The target was a DUF2190 family protein.

Target sequence: MATRETFTAGQVLTAAEMTNVATAMVAINAQTGTTYTTVLSDDGKLVTCDNASAIALTIPPNSSVAYGIGTQINIMQLGAGTVTITAGAGVTLRSDGSKLKTNAQYAVATCCKIATDTWVVVGNLKA

Starting minibinder: DRVLNRIKELLREEGLTFEAHMAHIDGLYFIEFVKRMPKGGIIIPLLPVPEEIYEAATSERGIENLARQLANIVVREYRRLNQ

Co-folded model of the target and the binder:
Amino acid sequence: MATRETFTAGQVLTAAEMTNVATAMVAINAQTGTTYTTVLSDDGKLVTCDNASAIALTIPPNSSVAYGIGTQINIMQLGAGTVTITAGAGVTLRSDGSKLKTNAQYAVATCCKIATDTWVVVGNLKA
Amino acid sequence: DRVLNRIKELLREEGLTFEAHMAHIDGLYFIEFVKRMPKGGIIIPLLPVPEEIYEAATSERGIENLARQLANIVVREYRRLNQ
């Protein structure tokens, strides 16, 4: 076990590990408000939601933002405030157990468009 | 879940450890692989697998075949994102 990668990836996301993050991750859209509605350019990005208070992140209807089928938008709760993934008017959000809130600080969830106004939400979520 | 566990083992052989989350929605299994970092992360796109394919993987050979295909996709996407 002399040359294993055990201390890097999955154990702890620390400030020290972040000092070595210079390579391309998904592109980041950093948000600090208590509300945010995703935009077309969020396709493939990580929207970080950094607020101490609860945050409502809204997926808009196709009539407002015409994402392509298969669009994926990644969400991270960066601050202490829980992020609720919220359906815009006419949008159906599908998730196991109807869980649409990030489960804890640093939780990630991914929204994937599977039909005109239907998205699935998968990730580290709670009800 | 024998398929997901085998995917994780194969990823560990490549030196990769991910959080994984799975959902079964509308006849598809969606799998999210995440490496979290304080300023962001590497997120491998959801891998939609038809339920009939995923649920048919019950033998050791079937599980191995499906898991290797999915793990290869995760490794390829990881390398693309990490360049």

Every statement about binding comes from a predicted interface, with structures and outcomes alike computed rather than measured.

## Variant 1: M37I+G41M+I43Q

With M37I+G41M+I43Q in the binder, the modelled interface deteriorated sharply. In the parent, meaning the best design so far, M37 had rested on target M25, G41 had grazed the target, and I43 had lain against target L46 and N74. The variant could not be placed reliably. Bulk at 41 or polarity at 43 may have spoiled a close fit, but neither was tested alone. The starting design remained the parent.

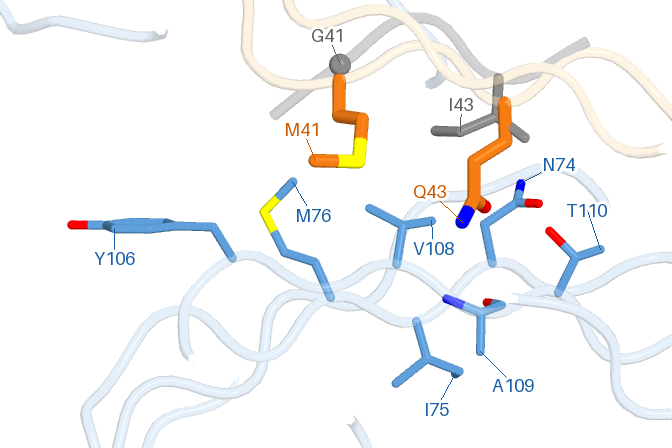
I43Q and G41M overlaid on the parent's pose near target N74, M76 and V108, with old side chains gray, new ones orange and target residues blue. Throughout, dashed lines are the polar contacts of just the one model drawn; the text goes by what most predictions agree on, which may be fewer bonds.

## Variant 2: A23H

A23H was predicted to be severely damaging and was dropped. The binder's alanine, on its first strand, had touched target V122, and with histidine no dependable pose emerged. A polar ring probably did not fit a space suited to a methyl group.

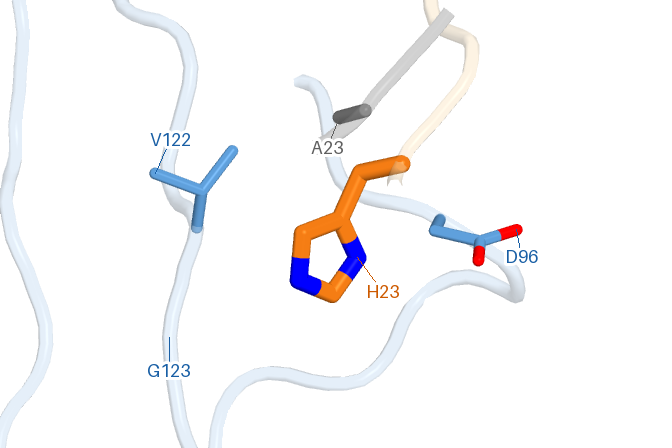
A23H beside target D96, V122 and G123.

## Variant 3: I25Q+I42M

The I25Q+I42M variant was predicted to bind far more weakly. Binder I25 had nestled against target R94, S95 and V120, and binder I42 against target M25. The new pose was uncertain. An amide at 25 may have been a poor partner for valine, although I42M could also have contributed.

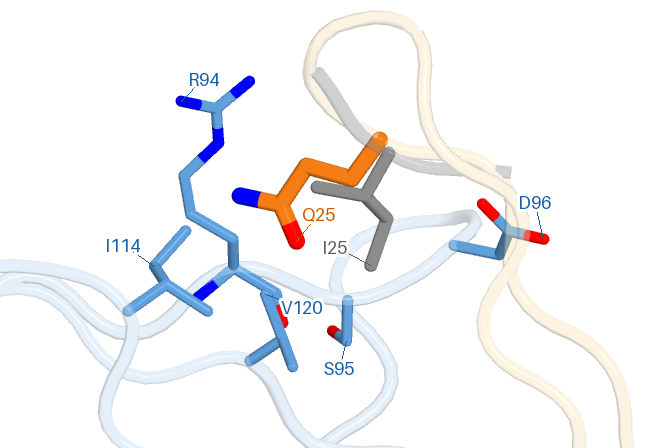
I25Q overlaid near target R94, S95 and V120.

## Variant 4: G40D

G40D reduced predicted binding and left the binder's placement in doubt. This loop glycine had only brushed target I28, L46 and M76. All three are hydrophobic, so an aspartate there would plausibly shed water without finding a compensating partner.

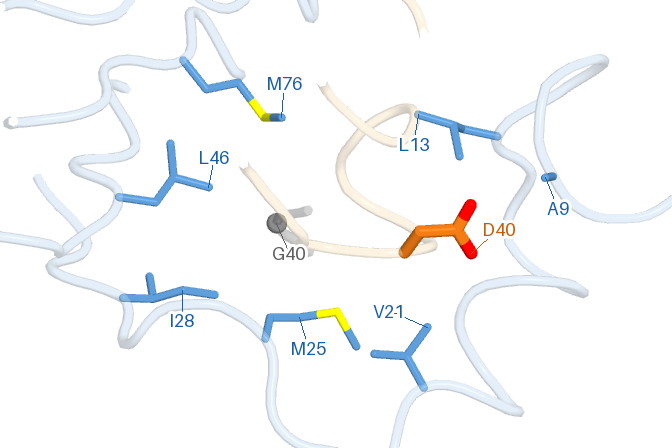
G40D overlaid near target I28, L46 and M76.

## Variant 5: L46S

After L46S, the modelled interface deteriorated greatly. The binder's L46 had made a backbone hydrogen bond to target Q72 and leaned on target Q72, T110 and V122. Serine gave no trustworthy pose. Since it offers the same backbone groups, the loss of leucine's nonpolar bulk was the likelier cause.

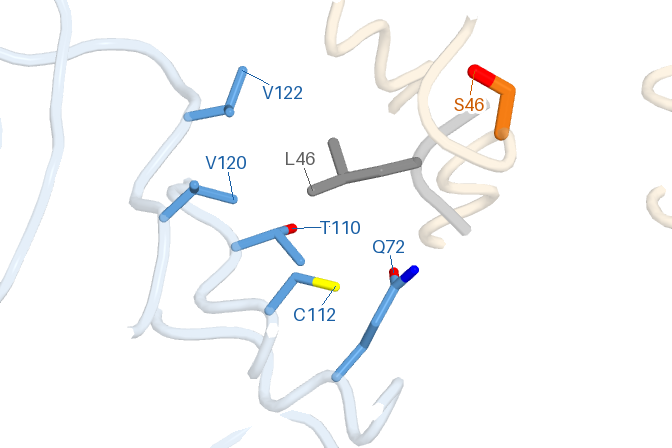
L46S overlaid near target Q72, T110 and V122.

## Variant 6: I25E+E32D+L46M

For I25E+E32D+L46M, predicted binding was greatly reduced, and no clear pose remained. Binder E32, on the second strand, had hydrogen-bonded to both the backbone and side chain of target T110. Aspartate, one carbon shorter, may have fallen short of it. A charge near target V120, or the replacement of leucine at 46, could equally have mattered.

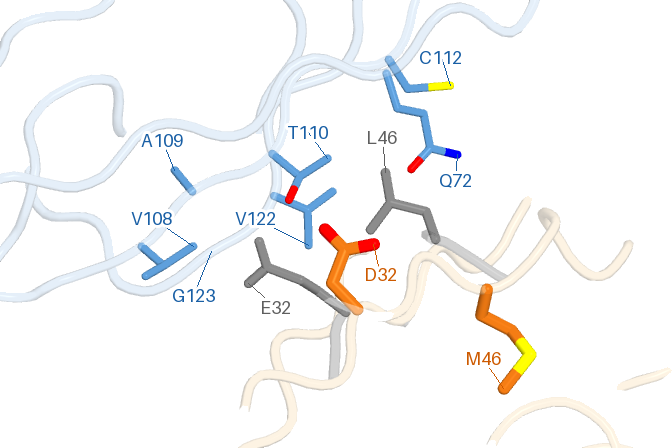
E32D and L46M overlaid near target Q72, T110 and V122.

## Variant 7: F30K+E32R

F30K+E32R was predicted to be highly damaging. The binder's F30 had covered a hydrophobic patch formed by target I114, V120 and V122. Lysine brought a charge to that position, while arginine lengthened residue 32 and reversed its charge. Either could explain why the model found no convincing placement.

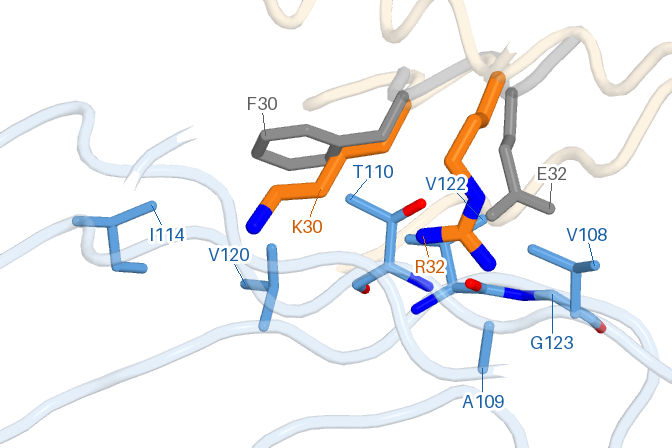
E32R and F30K overlaid near target T110, I114, V120 and V122.

## Variant 8: M37E+K39R

M37E+K39R left predicted binding essentially unchanged, so the parent was kept. Binder E37 made no consistent contact where methionine had met target M25. R39 skimmed target M25 and I28, much as lysine had skimmed I28. The pose shifted, and binder A23 gained contact with target D96. Apparently the methionine contact was dispensable, or its loss was offset.

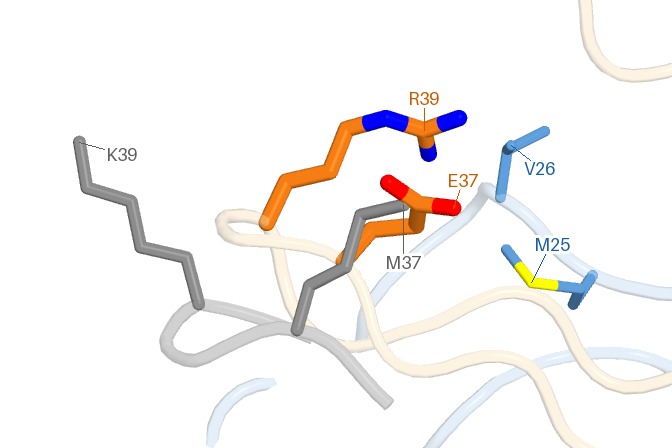
K39R and M37E near target M25 and V26, with the parent overlaid on the new pose.

## Variant 9: I25R

With I25R alone, the binder was predicted to bind much more weakly, and its new contacts could not be assigned. Arginine would place a positive charge beside target R94 and remove a compact hydrophobic partner from target V120, both probably unfavorable.

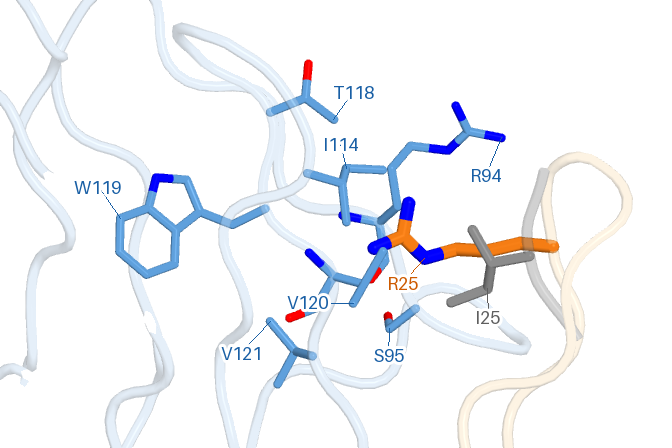
I25R overlaid near target R94, S95 and V120.

## Variant 10: H21L+V34W

H21L+V34W made the modelled interface deteriorate, leaving the pose unresolved. Binder H21 had lain over target G123 and N124, and binder V34 against target V108. Leucine lacks histidine's flat, polar ring, and tryptophan may have crowded the valine's site. Their effects could not be separated.

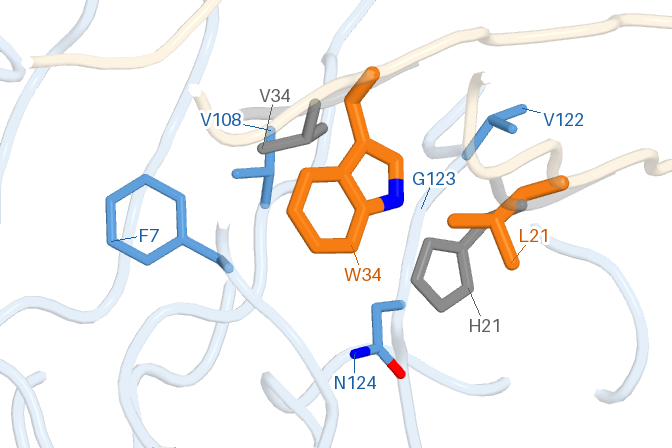
H21L and V34W near target V108, G123 and N124.

## Variant 11: D26E+E32P

D26E+E32P sharply reduced predicted binding, with no reliable pose. Binder D26 had formed a salt bridge with target R94, and glutamate kept the charge but altered its reach. Proline cannot reproduce E32's side-chain hydrogen bonds and tends to disrupt strands, making it a plausible but unproven cause.

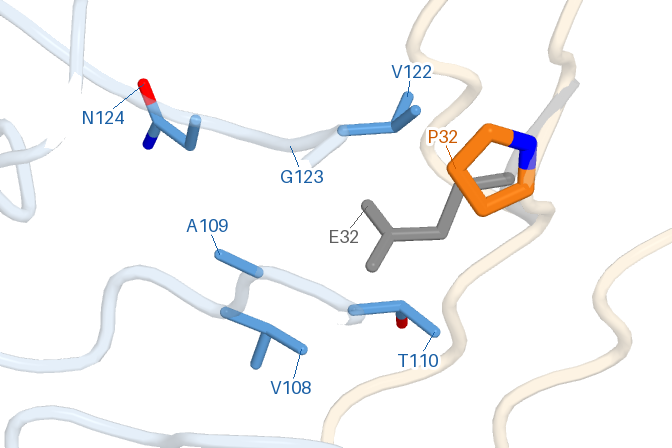
E32P overlaid near target V108, T110 and V122.

## Variant 12: F30T+E32D+L46M

Together, F30T+E32D+L46M were predicted to be very damaging. All three original binder residues had touched target V122, and the variant had no credible placement. Removing the aromatic ring while altering the other two side chains may have dismantled that shared packing.

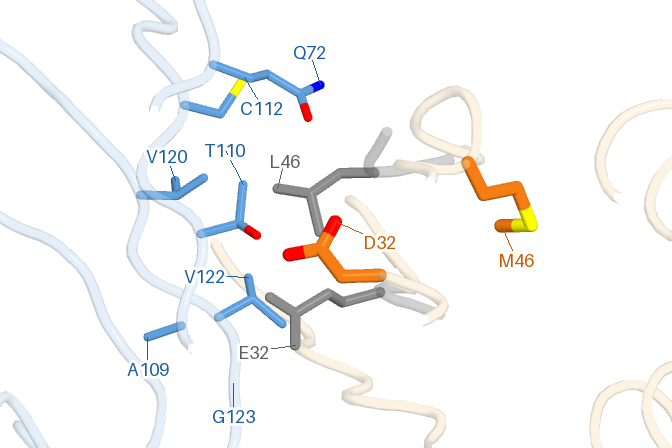
E32D and L46M overlaid near target Q72, T110 and V122.

## Variant 13: I25W

Under I25W, the modelled interface deteriorated severely and the pose became uncertain. Tryptophan is hydrophobic, but much larger than the isoleucine that had fitted against target R94, S95 and V120. Alongside the glutamine, glutamate and arginine variants, this suggested that the site was selective for shape as well as nonpolar character.

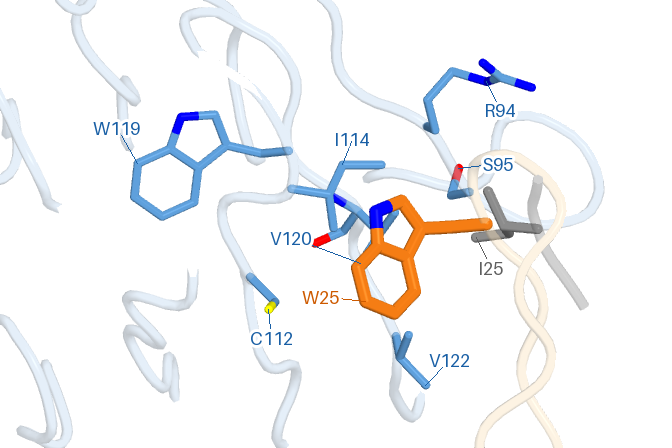
I25W overlaid near target R94, S95 and V120.

## Variant 14: R36V+I43V

The R36V+I43V variant was predicted to bind far more tightly and became the parent. Binder V36 met target Y106, as arginine had, while V43 kept target N74 but lost target L46. The pose shifted, and binder I42 lost contact with target M25. These contacts did not explain the gain. Valine favors strands and may have steadied the binder's sheet, but neither mutation was isolated.

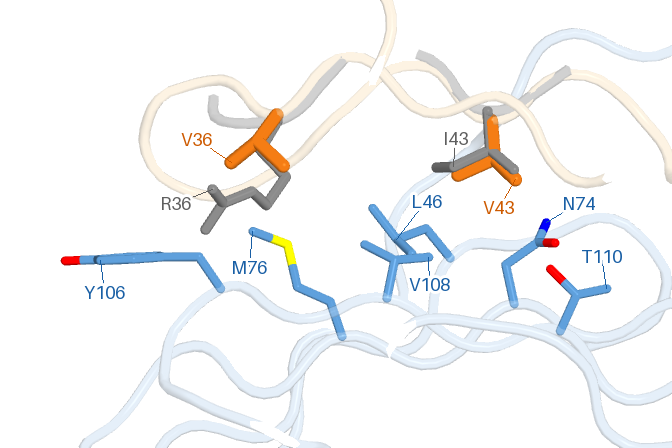
I43V and R36V near target L46, N74 and Y106, with the earlier binder overlaid on the new pose.

## Variant 15: L28Y

L28Y improved predicted binding and was carried forward. The leucine, on the binder's second strand, had made no persistent target contact, whereas tyrosine just reached target F7. An aromatic interaction may have helped, though so faint a contact was thin evidence.

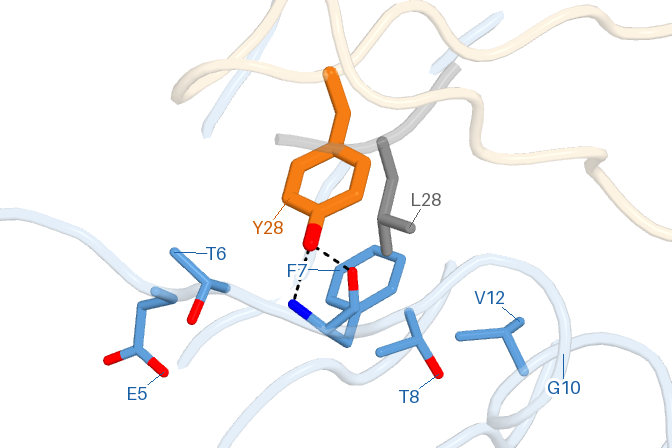
L28Y near target T6, F7 and T8.

## Variant 16: H21Y+E32Q+V43I

H21Y+E32Q+V43I was predicted to be advantageous, and this variant replaced the parent. Binder Y21 stayed on target G123 and N124 and added a hydrogen bond to N124. Q32 kept a hydrogen bond to target T110, but exchanged glutamate's packing and its bond to the T110 backbone for bonds to the backbone of target V108 and V122. An amide can donate as well as accept hydrogen bonds, which may have suited those strands.

The restored I43 touched target V26, L46 and N74. As the pose shifted, binder I42 regained target M25, and binder Y78 and L81 reached target A24. No single mutation could be credited.

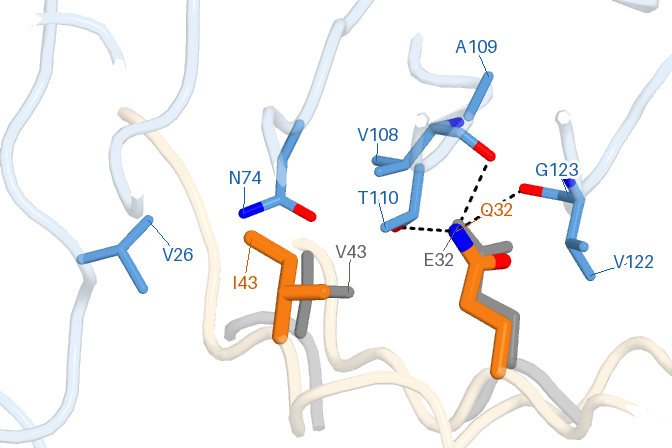
E32Q and V43I near target V26, N74, V108, T110 and V122.

## Variant 17: A23R+I43Y

With A23R+I43Y, predicted binding was drastically reduced, and both mutations were discarded. Binder A23 had sat against target D96 and V122, and binder I43 against target V26, L46 and N74. No pose could be trusted afterwards. Either larger side chain may have overfilled its site, as histidine seemed to at 23.

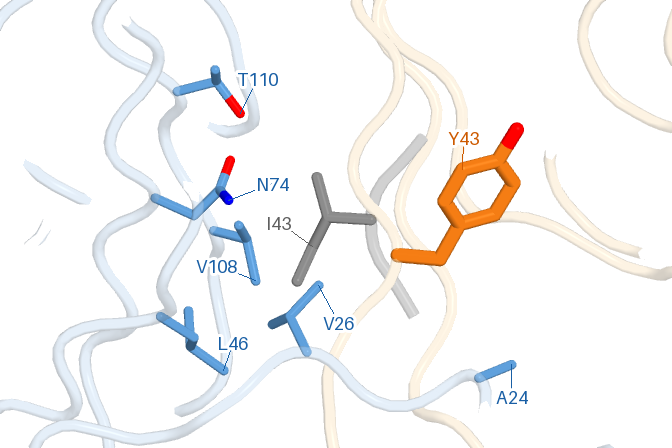
I43Y overlaid near target V26, L46 and N74.

## The resulting design

Variant 16 was the best overall and was predicted to bind far more tightly than the start. It carried H21Y+L28Y+E32Q+R36V, with position 43 back at isoleucine.

Final sequence: DRVLNRIKELLREEGLTFEAYMAHIDGYYFIQFVKVMPKGGIIIPLLPVPEEIYEAATSERGIENLARQLANIVVREYRRLNQ

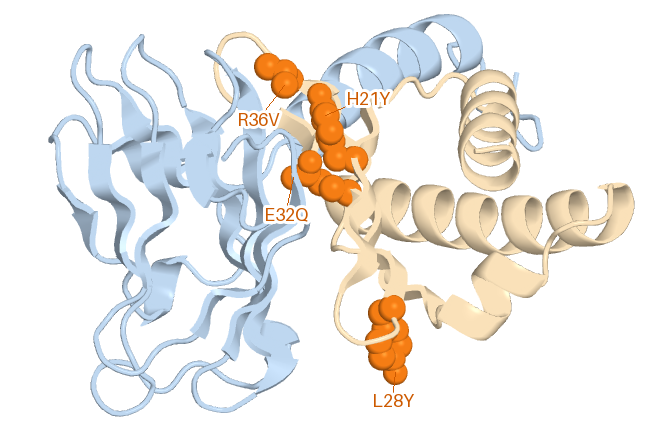
The whole final complex, with the target pale blue, the binder pale orange and side chains that differ from the start as orange spheres.

## What the predictions favored

The predictions favored closely fitted nonpolar side chains around target V120 and V122: a small alanine at binder position 23, isoleucine at 25, phenylalanine at 30 and leucine at 46. Polar contacts accompanied them, with binder D26 pairing with target R94, Y21 bonding to target N124, and Q32 bonding to the target's strands. Branched hydrophobic residues suited binder positions 34, 36 and 43, although that evidence, like that for 21, 26 and 32, came from combined mutations. Tyrosine was preferred to leucine at 28, and loop positions 37 and 39 tolerated a joint change.

The clearest changes to avoid in the binder, according to the predictions, were bulk at 23, charge or a large ring at 25, an acid at 40 and a small polar residue at 46.